Biochemist: The target is a SufE family protein from an unclassified member of the Chloroflexota, and the sequence may be only one domain of it. SufE proteins help supply sulfur for building iron-sulfur clusters. Target sequence: MTQLPARLQEIVEDFSYCEGQEKLEYLLQFAESLPPLPEWLYDKRDQMDHVHECMTPVFVYAEEKNGRLTFHFDIPPESPTVRGYAAILQQGLQGVTPTELLAIPDDFYYQMGLQHVLSAQRLNGISAILAHMKALAQDIQSR

Biochemist: The binder is a minibinder of 64 residues. Starting binder sequence: MNLTKEDKEYMEELVNDGYFKLAVLVHVRKAAHKTGATDPKEIEEIFKAVQMRLLIEAVKRRRQ

Predicted complex (target, then binder):
């Protein structure tokens, strides 16, 4: 299955209308839209998954309601490309089921052309974010 | 939608913001591609519609 959830696919399509370094600029715009952790997560930071592959502290939490997922991220403001990608995932995957999330190719960001504007090290880090989200979804699905 | 003075001031800031300008450009390209528009007057009308839509969306997000 190579189909993306509708909202994620819409964002990916928008990137196809970005030319060259506009892709990086557009990614950075999403970073401004990443909300802070909700207050109820402040006491649960030790329950967040640490994405070790990223050079900066990246933490993710999967909230489940009625079989649908909402992801929350804690990412420092000095990491704007990672924040931008996390915001895209949060918005594009809002309300997906674990099965829908697990069907997403780990390298779908190539469809956005990010390989042309990010270093290999940064691509490795952002690729790991989706992999960690999938692991969280698998844990929820097995409960 | 009723725009306050503060809303209009925010919209004026946005029209000069580099990130906002890029978002408008991306969505204009998308709309022009999907409709087949190539005539400059058609592109201008698309630009006006897209810019206004994105400004209104930004005002709504700020109010939340």
């Amino acid at each position: 299955m190579t189909q993306l959830p509708a909202r994620l696919q819409e964002i990916v399509e928008d990137f196809s209308y970005c030319e060259g370094q506009e892709k990086l600029e557009y990614l950075l715009q999403f970073a401004e839209s990443l909300p802070p952790l909700p207050e109820w997560l402040y006491d649960k930071r030790d329950q967040m998954d640490h994405v070790h592959e990223c050079m900066t502290p990246v933490f993710v939490y999967a909230e489940e309601k009625n079989g649908r997922l909402t992801f929350h991220f804690d990412i420092p403001p000095e990491s704007p490309t990672v924040r931008g990608y996390a915001a895209i995932l949060q918005q594009g995957l809002q309300g997906v089921t674990p099965t829908e999330l697990l069907a997403i190719p780990d390298d779908f960001y190539y469809q956005m052309g990010l390989q042309h504007v990010l270093s290999a090290q940064r691509l490795n880090g952002i690729s790991a974010i989706l992999a960690h989200m999938k692991a969280l979804a698998q844990d929820i699905q097995s409960r | 939608m009723n725009l306050t003075k503060e809303d209009k001031e925010y919209m004026e800031e946005l029209v000069n913001d580099g990130y906002f300008k890029l978002a408008v450009l991306v969505h204009v390209r998308k709309a022009a591609h999907k409709t087949g528009a190539t005539d400059p007057k058609e592109i201008e009308e698309i630009f006006k519609a897209v810019q206004m839509r994105l400004l209104i969306e930004a005002v709504k997000r700020r109010r939340q």

Biochemist: Where on the target does it sit?

Structural biologist: On a stretch running from Glu10 to Gln29 of the target: two helical segments joined by a short loop holding Cys18 and Glu19. It is rich in acid, with Glu10, Glu13, Asp14, Glu19, Glu22 and Glu25, but Tyr17, Tyr26 and Leu28 offer greasier surface. The binder meets it with its second helix. Bear in mind that both the poses and the verdicts are a structure prediction model's opinion of the interface, not laboratory results.

Biochemist: The first step is H33D. His33 of the binder lies against target Tyr17. Does the H33D variant represent an improvement in binding to the target?

Structural biologist: No, a regression, and a large one by prediction. The starting design stays the running best. With Asp33 the model no longer settles on a trustworthy placement, so there are no new contacts to read. A likely reason is charge: Asp brings a negative group to an already acidic surface.

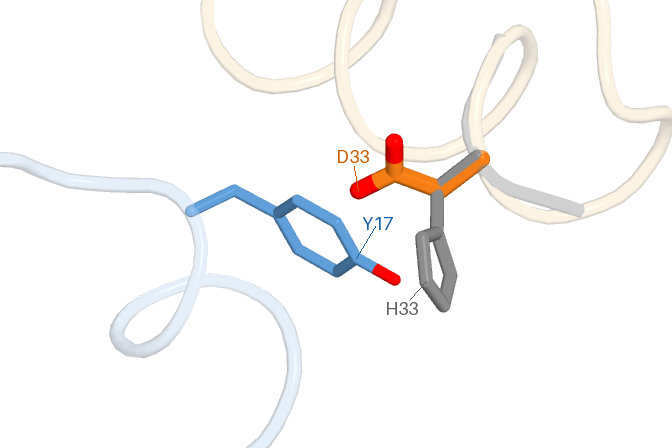
Close-up of H33D, laid onto the earlier design's pose, with target Tyr17 drawn; the old side chain is gray, the new one orange and the target's residues blue. In every panel, a dashed line is a polar contact in that particular model; the discussion ignores those that don't recur across predictions.

Biochemist: Next is Y19H. The binder's Tyr19 packs against target Leu28, Gln29 and Glu32, and its backbone hydrogen-bonds to Gln29. Is Y19H harmful or helpful to the complex with the target?

Structural biologist: Neither; it is predicted to be roughly neutral, so the starting design remains the running best. His19 keeps the backbone hydrogen bond and the packing on Gln29, but drops Leu28 and Glu32. Perhaps the smaller ring reaches less, while what it retains is enough to hold its place.

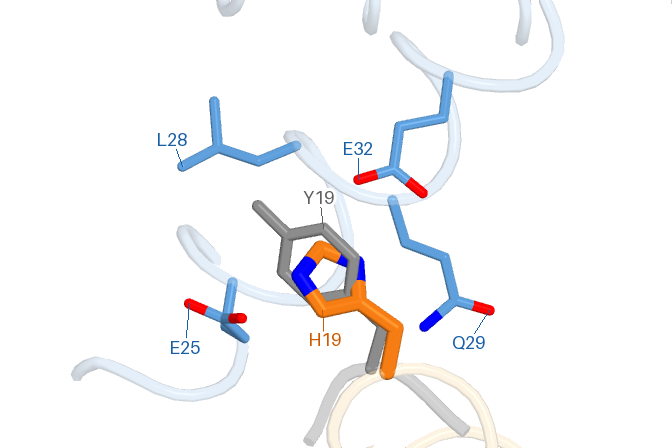
Close-up of Y19H with target Glu25, Leu28, Gln29 and Glu32 drawn.

Biochemist: Then R29F. Arg29 of the binder does a lot: its side chain hydrogen-bonds to the backbone of target Tyr17, it packs on Tyr17 and Glu19, and it forms salt bridges with Glu19 and Glu22. Does R29F make this binder stickier to the target?

Structural biologist: No, far less sticky, according to the prediction. The running best is unchanged. The model finds no pose it trusts for Phe29. Phe is bulky but uncharged, so it cannot replace the salt bridges to the two target glutamates, and that is the probable cause.

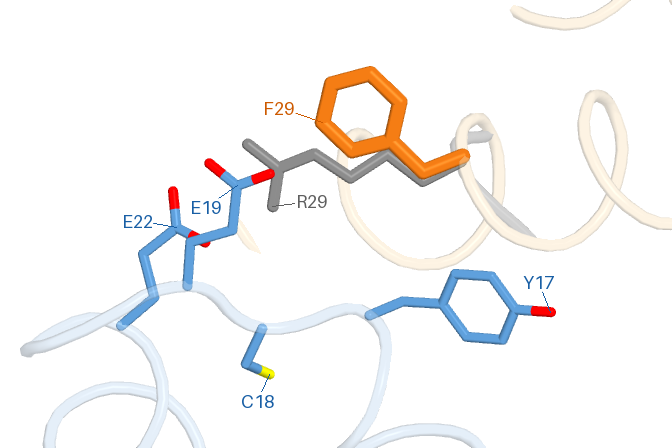
Close-up of R29F, laid onto the earlier design's pose, with target Tyr17, Cys18, Glu19 and Glu22 drawn.

Biochemist: The next substitution is L22E. The binder's Leu22 nestles against target Glu22, Glu25 and Tyr26. I would like to ask, if you don't mind, whether L22E is bad news for the binding of the binder.

Structural biologist: Yes, it's bad news, with a steep predicted loss. We stay with the starting design. Confidence in the docked pose disappears. The new Glu would put a negative charge beside two target glutamates, so repulsion, along with the loss of a greasy side chain, seems a fair inference.

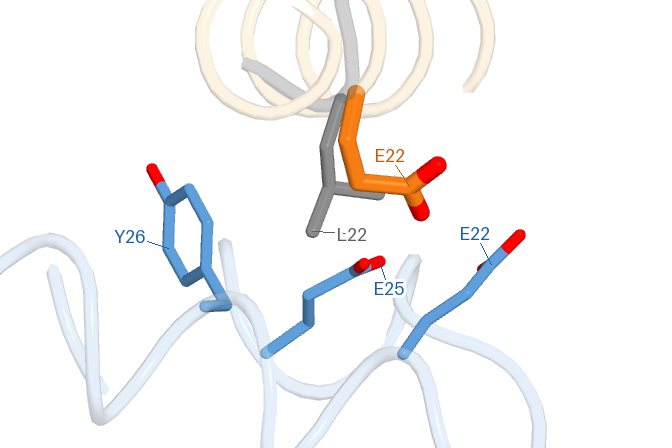
Close-up of L22E, laid onto the earlier design's pose, with target Glu22, Glu25 and Tyr26 drawn.

Biochemist: Now K34I. Lys34 of the binder makes a salt bridge with target Glu13. Does the K34I variant represent an improvement in binding to the target?

Structural biologist: No, a regression, again predicted to be large, and the running best holds. The model cannot place this variant with any assurance. Ile has no charge to pair with Glu13, which probably matters here, though one lost salt bridge may not be the whole story.

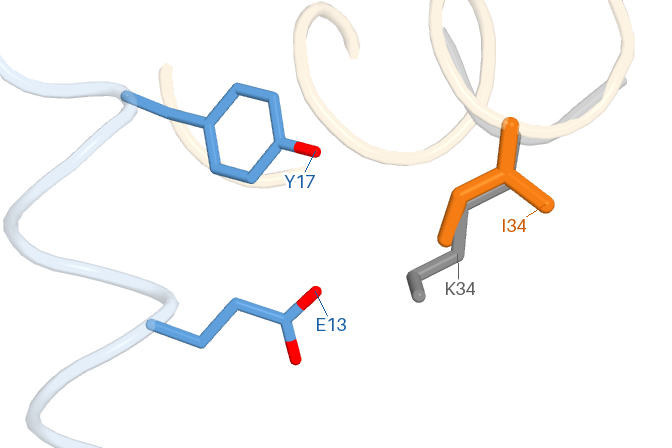
Close-up of K34I, laid onto the earlier design's pose, with target Glu13 and Tyr17 drawn.

Biochemist: Step six is L25R. The binder's Leu25 only grazes target Glu22. Is L25R harmful or helpful to the complex with the target?

Structural biologist: Helpful, by a plain margin in the prediction, and it becomes the running best. Arg25 forms a salt bridge with target Glu22. Trading a greasy side chain with little to do for a positive one facing an acid is the likely source of the gain.

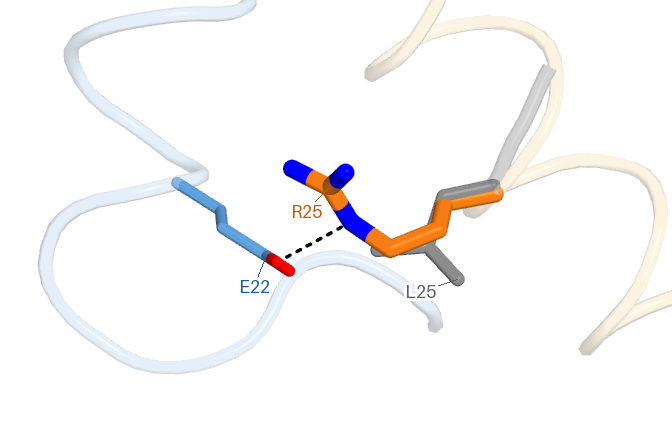
Close-up of L25R with target Glu22 drawn.

Biochemist: Building on L25R, we come to K30H. The binder's Lys30 packs on target Glu13 and Tyr17 and has salt bridges to Glu13 and Asp14. Does K30H make this binder stickier to the target?

Structural biologist: No, much less sticky, the model predicts, so the L25R design carries on. No dependable pose comes back for His30. His is shorter than Lys and often uncharged near neutral pH, so it is probably a poor partner for the two acids.

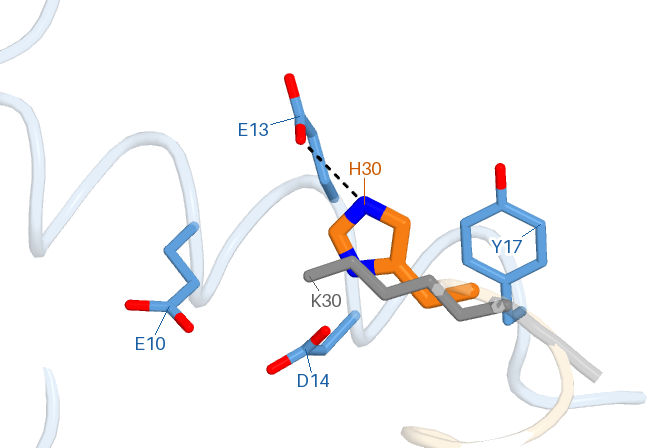
Close-up of K30H with target Glu10, Glu13, Asp14 and Tyr17 drawn.

Biochemist: Next, F20H. Phe20 of the binder has only a marginal contact with target Gln29. I would like to ask, if you don't mind, whether F20H is bad news for the binding of the binder.

Structural biologist: Yes, it's bad news: binding is predicted to be worse, and L25R is still the running best. His20 touches Gln29 as faintly as Phe did. The visible change is next door, where the binder's Tyr19 loses its packing on target Leu28 and Gln29 and its backbone hydrogen bond to Gln29. Swapping a greasy ring for a more polar one may disturb this part of the helix, but the contacts don't show how.

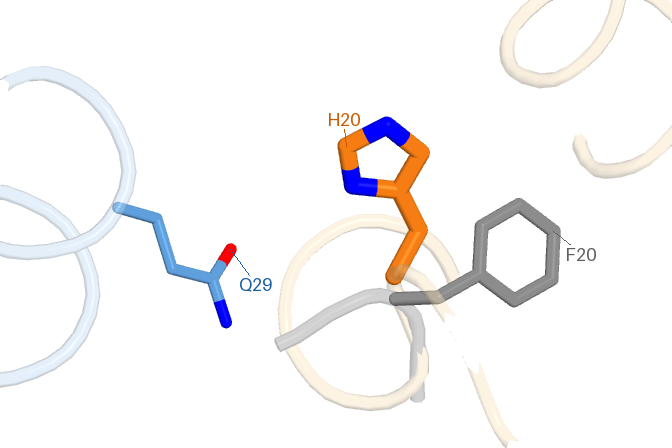
Close-up of F20H with target Gln29 drawn.

Biochemist: Back to position 33, with H33I. In the running best, the binder's His33 both packs on target Tyr17 and hydrogen-bonds to it. Does the H33I variant represent an improvement in binding to the target?

Structural biologist: No, a regression in the prediction, though a milder one than H33D. The running best stays put. Ile33 still packs on Tyr17, but the hydrogen bond is gone, and the binder's Val26 loses its contact with target Asp14. Ile is neither aromatic nor polar, which may make it a weaker match for Tyr17.

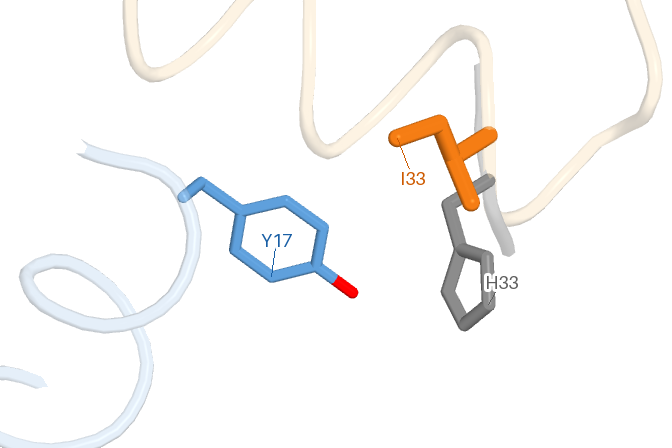
Close-up of H33I with target Tyr17 drawn.

Biochemist: The next substitution is G18Y. Gly18 of the binder has no lasting contact with the target. Is G18Y harmful or helpful to the complex with the target?

Structural biologist: Helpful, by the model's reckoning, and clearly so. G18Y joins L25R in the running best. Tyr18 packs on target Glu25 and hydrogen-bonds to it. The neighbouring Tyr19 shifts as well, gaining packing on Glu25 while giving up its backbone hydrogen bond to Gln29 and its contact with Glu32. The gain plausibly comes from a side chain, both aromatic and polar, where there was none.

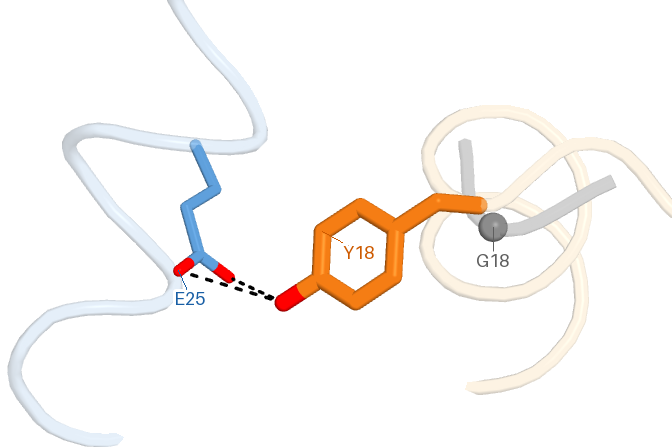
Close-up of G18Y with target Glu25 drawn.

Biochemist: On that design we try A23V. The binder's Ala23 just brushes target Tyr26. Does A23V make this binder stickier to the target?

Structural biologist: Yes, stickier, as predicted, and it is carried forward with L25R and G18Y. Val23 packs on target Tyr26 and Gln29. A somewhat larger greasy side chain probably covers more of that surface than Ala could.

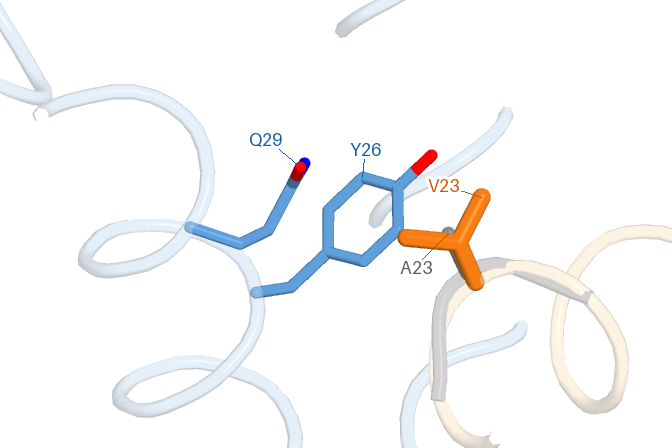
Close-up of A23V with target Tyr26 and Gln29 drawn.

Biochemist: Now V26T. The binder's Val26 packs on target Asp14, Tyr17, Cys18 and Tyr26. I would like to ask, if you don't mind, whether V26T is bad news for the binding of the binder.

Structural biologist: Yes, it's bad news, with weaker binding predicted, and the running best is unchanged. Thr26 touches the same four target residues, so the contact list doesn't explain the loss. Thr is close to Val in size but more polar, and that may suit this spot less well.

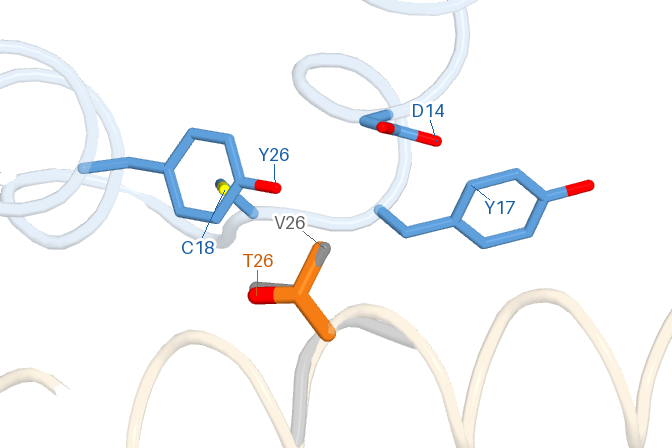
Close-up of V26T with target Asp14, Tyr17, Cys18 and Tyr26 drawn.

Biochemist: Step thirteen moves to the third helix, with E42A. Glu42 of the binder has no steady contact with the target. Does the E42A variant represent an improvement in binding to the target?

Structural biologist: No; binding is predicted to be neither better nor worse, so the running best stands. Ala42 doesn't reach the target either, which fits the flat result.

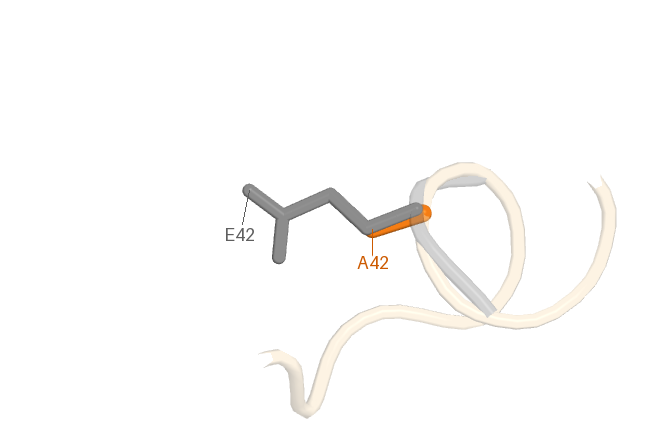
Close-up of E42A, with no target residue near enough to be drawn.

Biochemist: Position 30 again, with K30R this time. Lys30 of the binder still packs on target Glu13 and Tyr17 and bridges to Glu13 and Asp14. Is K30R harmful or helpful to the complex with the target?

Structural biologist: Harmful, the prediction says, though less so than K30H, and the running best keeps its Lys. Arg30 holds its salt bridge to Asp14 and its packing on Tyr17, but swaps Glu13 for a salt bridge with Glu10. The positive charge survives, so charge alone can't account for the loss; the bulkier Arg may simply fit less well.

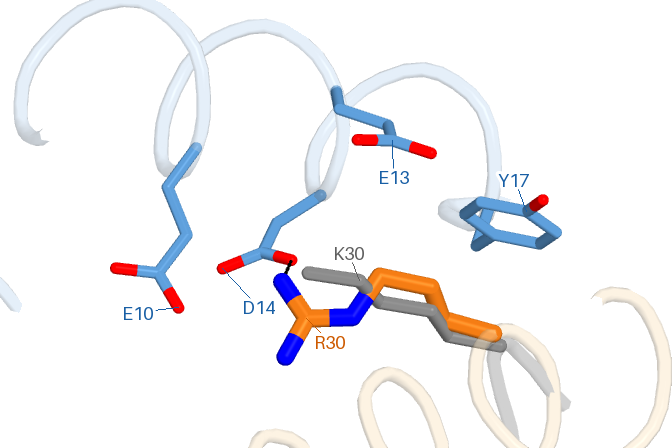
Close-up of K30R with target Glu10, Glu13, Asp14 and Tyr17 drawn.

Biochemist: Next, F47Y, also on the third helix. The binder's Phe47 makes no steady contact with the target. Does F47Y make this binder stickier to the target?

Structural biologist: No, about equally sticky in the model's view, and the running best is kept. Tyr47 stays clear of the target too, so little change at the interface is to be expected.

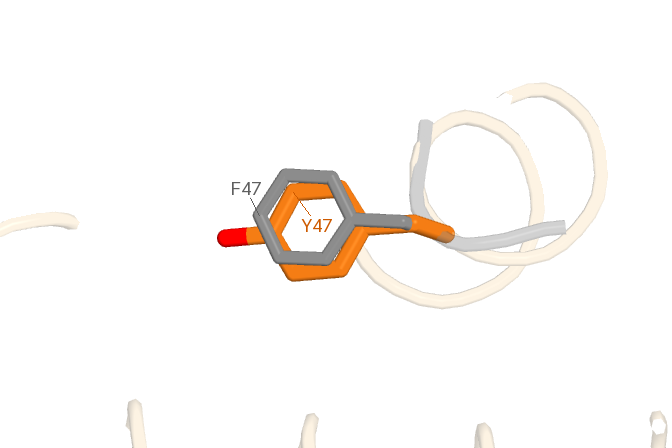
Close-up of F47Y, with no target residue near enough to be drawn.

Biochemist: And H33Y? The binder's His33 packs on target Tyr17 and hydrogen-bonds to it. I would like to ask, if you don't mind, whether H33Y is bad news for the binding of the binder.

Structural biologist: No, neither good nor bad by prediction, so His33 stays in the running best. Tyr33 keeps the packing on Tyr17 but not the hydrogen bond, and the binder's Lys30 loses its salt bridge with target Glu13. Another polar aromatic ring seems able to make up for those losses, though that is only an inference.

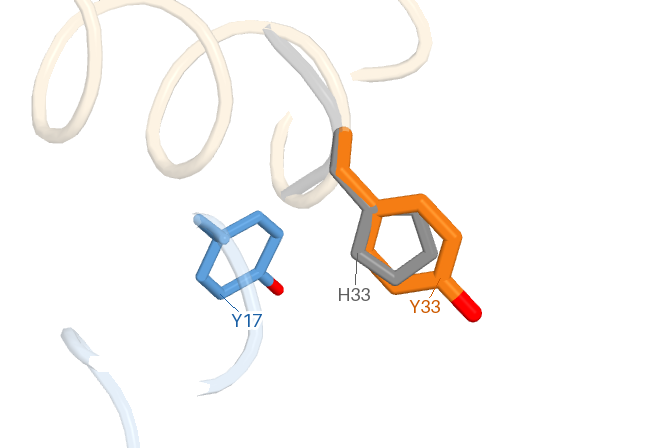
Close-up of H33Y with target Tyr17 drawn.

Biochemist: So where does that leave us?

Structural biologist: That was the last step. The best design overall is the start plus G18Y/A23V/L25R, and it is predicted to bind far better than the starting design, with a confident interface. Final binder sequence: MNLTKEDKEYMEELVNDYYFKLVVRVHVRKAAHKTGATDPKEIEEIFKAVQMRLLIEAVKRRRQ

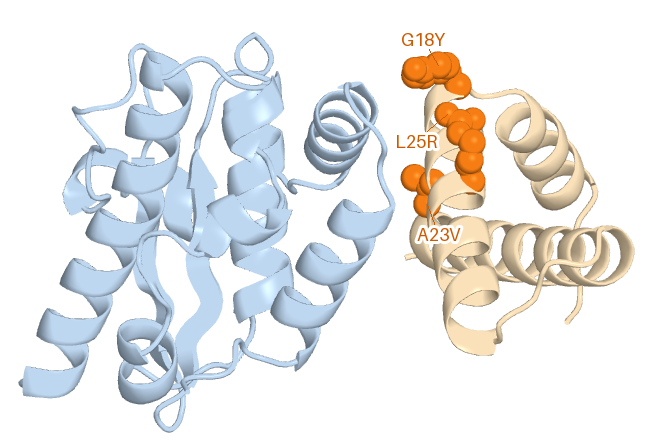
The whole final complex, target pale blue and binder pale orange, with the side chains that differ from the start as orange spheres.

Biochemist: What does this target want from a binder, then?

Structural biologist: The predictions favor one helix that matches positive charge to the target's acids and greasy side chains to the surface around Tyr26. Arg25 and Arg29 answer target Glu22, and Arg29 also answers Glu19. Lys34 pairs with Glu13, and Lys30 with Glu13 and Asp14. At position 30 Lys is favored over both Arg and His, so a positive charge there is not enough by itself.

Biochemist: And the uncharged positions?

Structural biologist: Leu22, Val23 and Val26 form the greasy part, and polar Thr at 26 is predicted to cost something even with its contacts intact. Tyr18 adds a useful contact with Glu25. Position 19 accepted His in place of Tyr, but that was tested before Tyr18 arrived. Position 33 favors a polar aromatic, His or Tyr, over Ile, and Asp fares worst.

Biochemist: What should a designer avoid?

Structural biologist: Acidic side chains facing this acidic surface, as at 22 and 33, and uncharged replacements for Arg29 or Lys34. Phe20 is also better left alone, despite touching the target so little. Positions 42 and 47 sit away from the interface, and the single change tried at each made no predicted difference.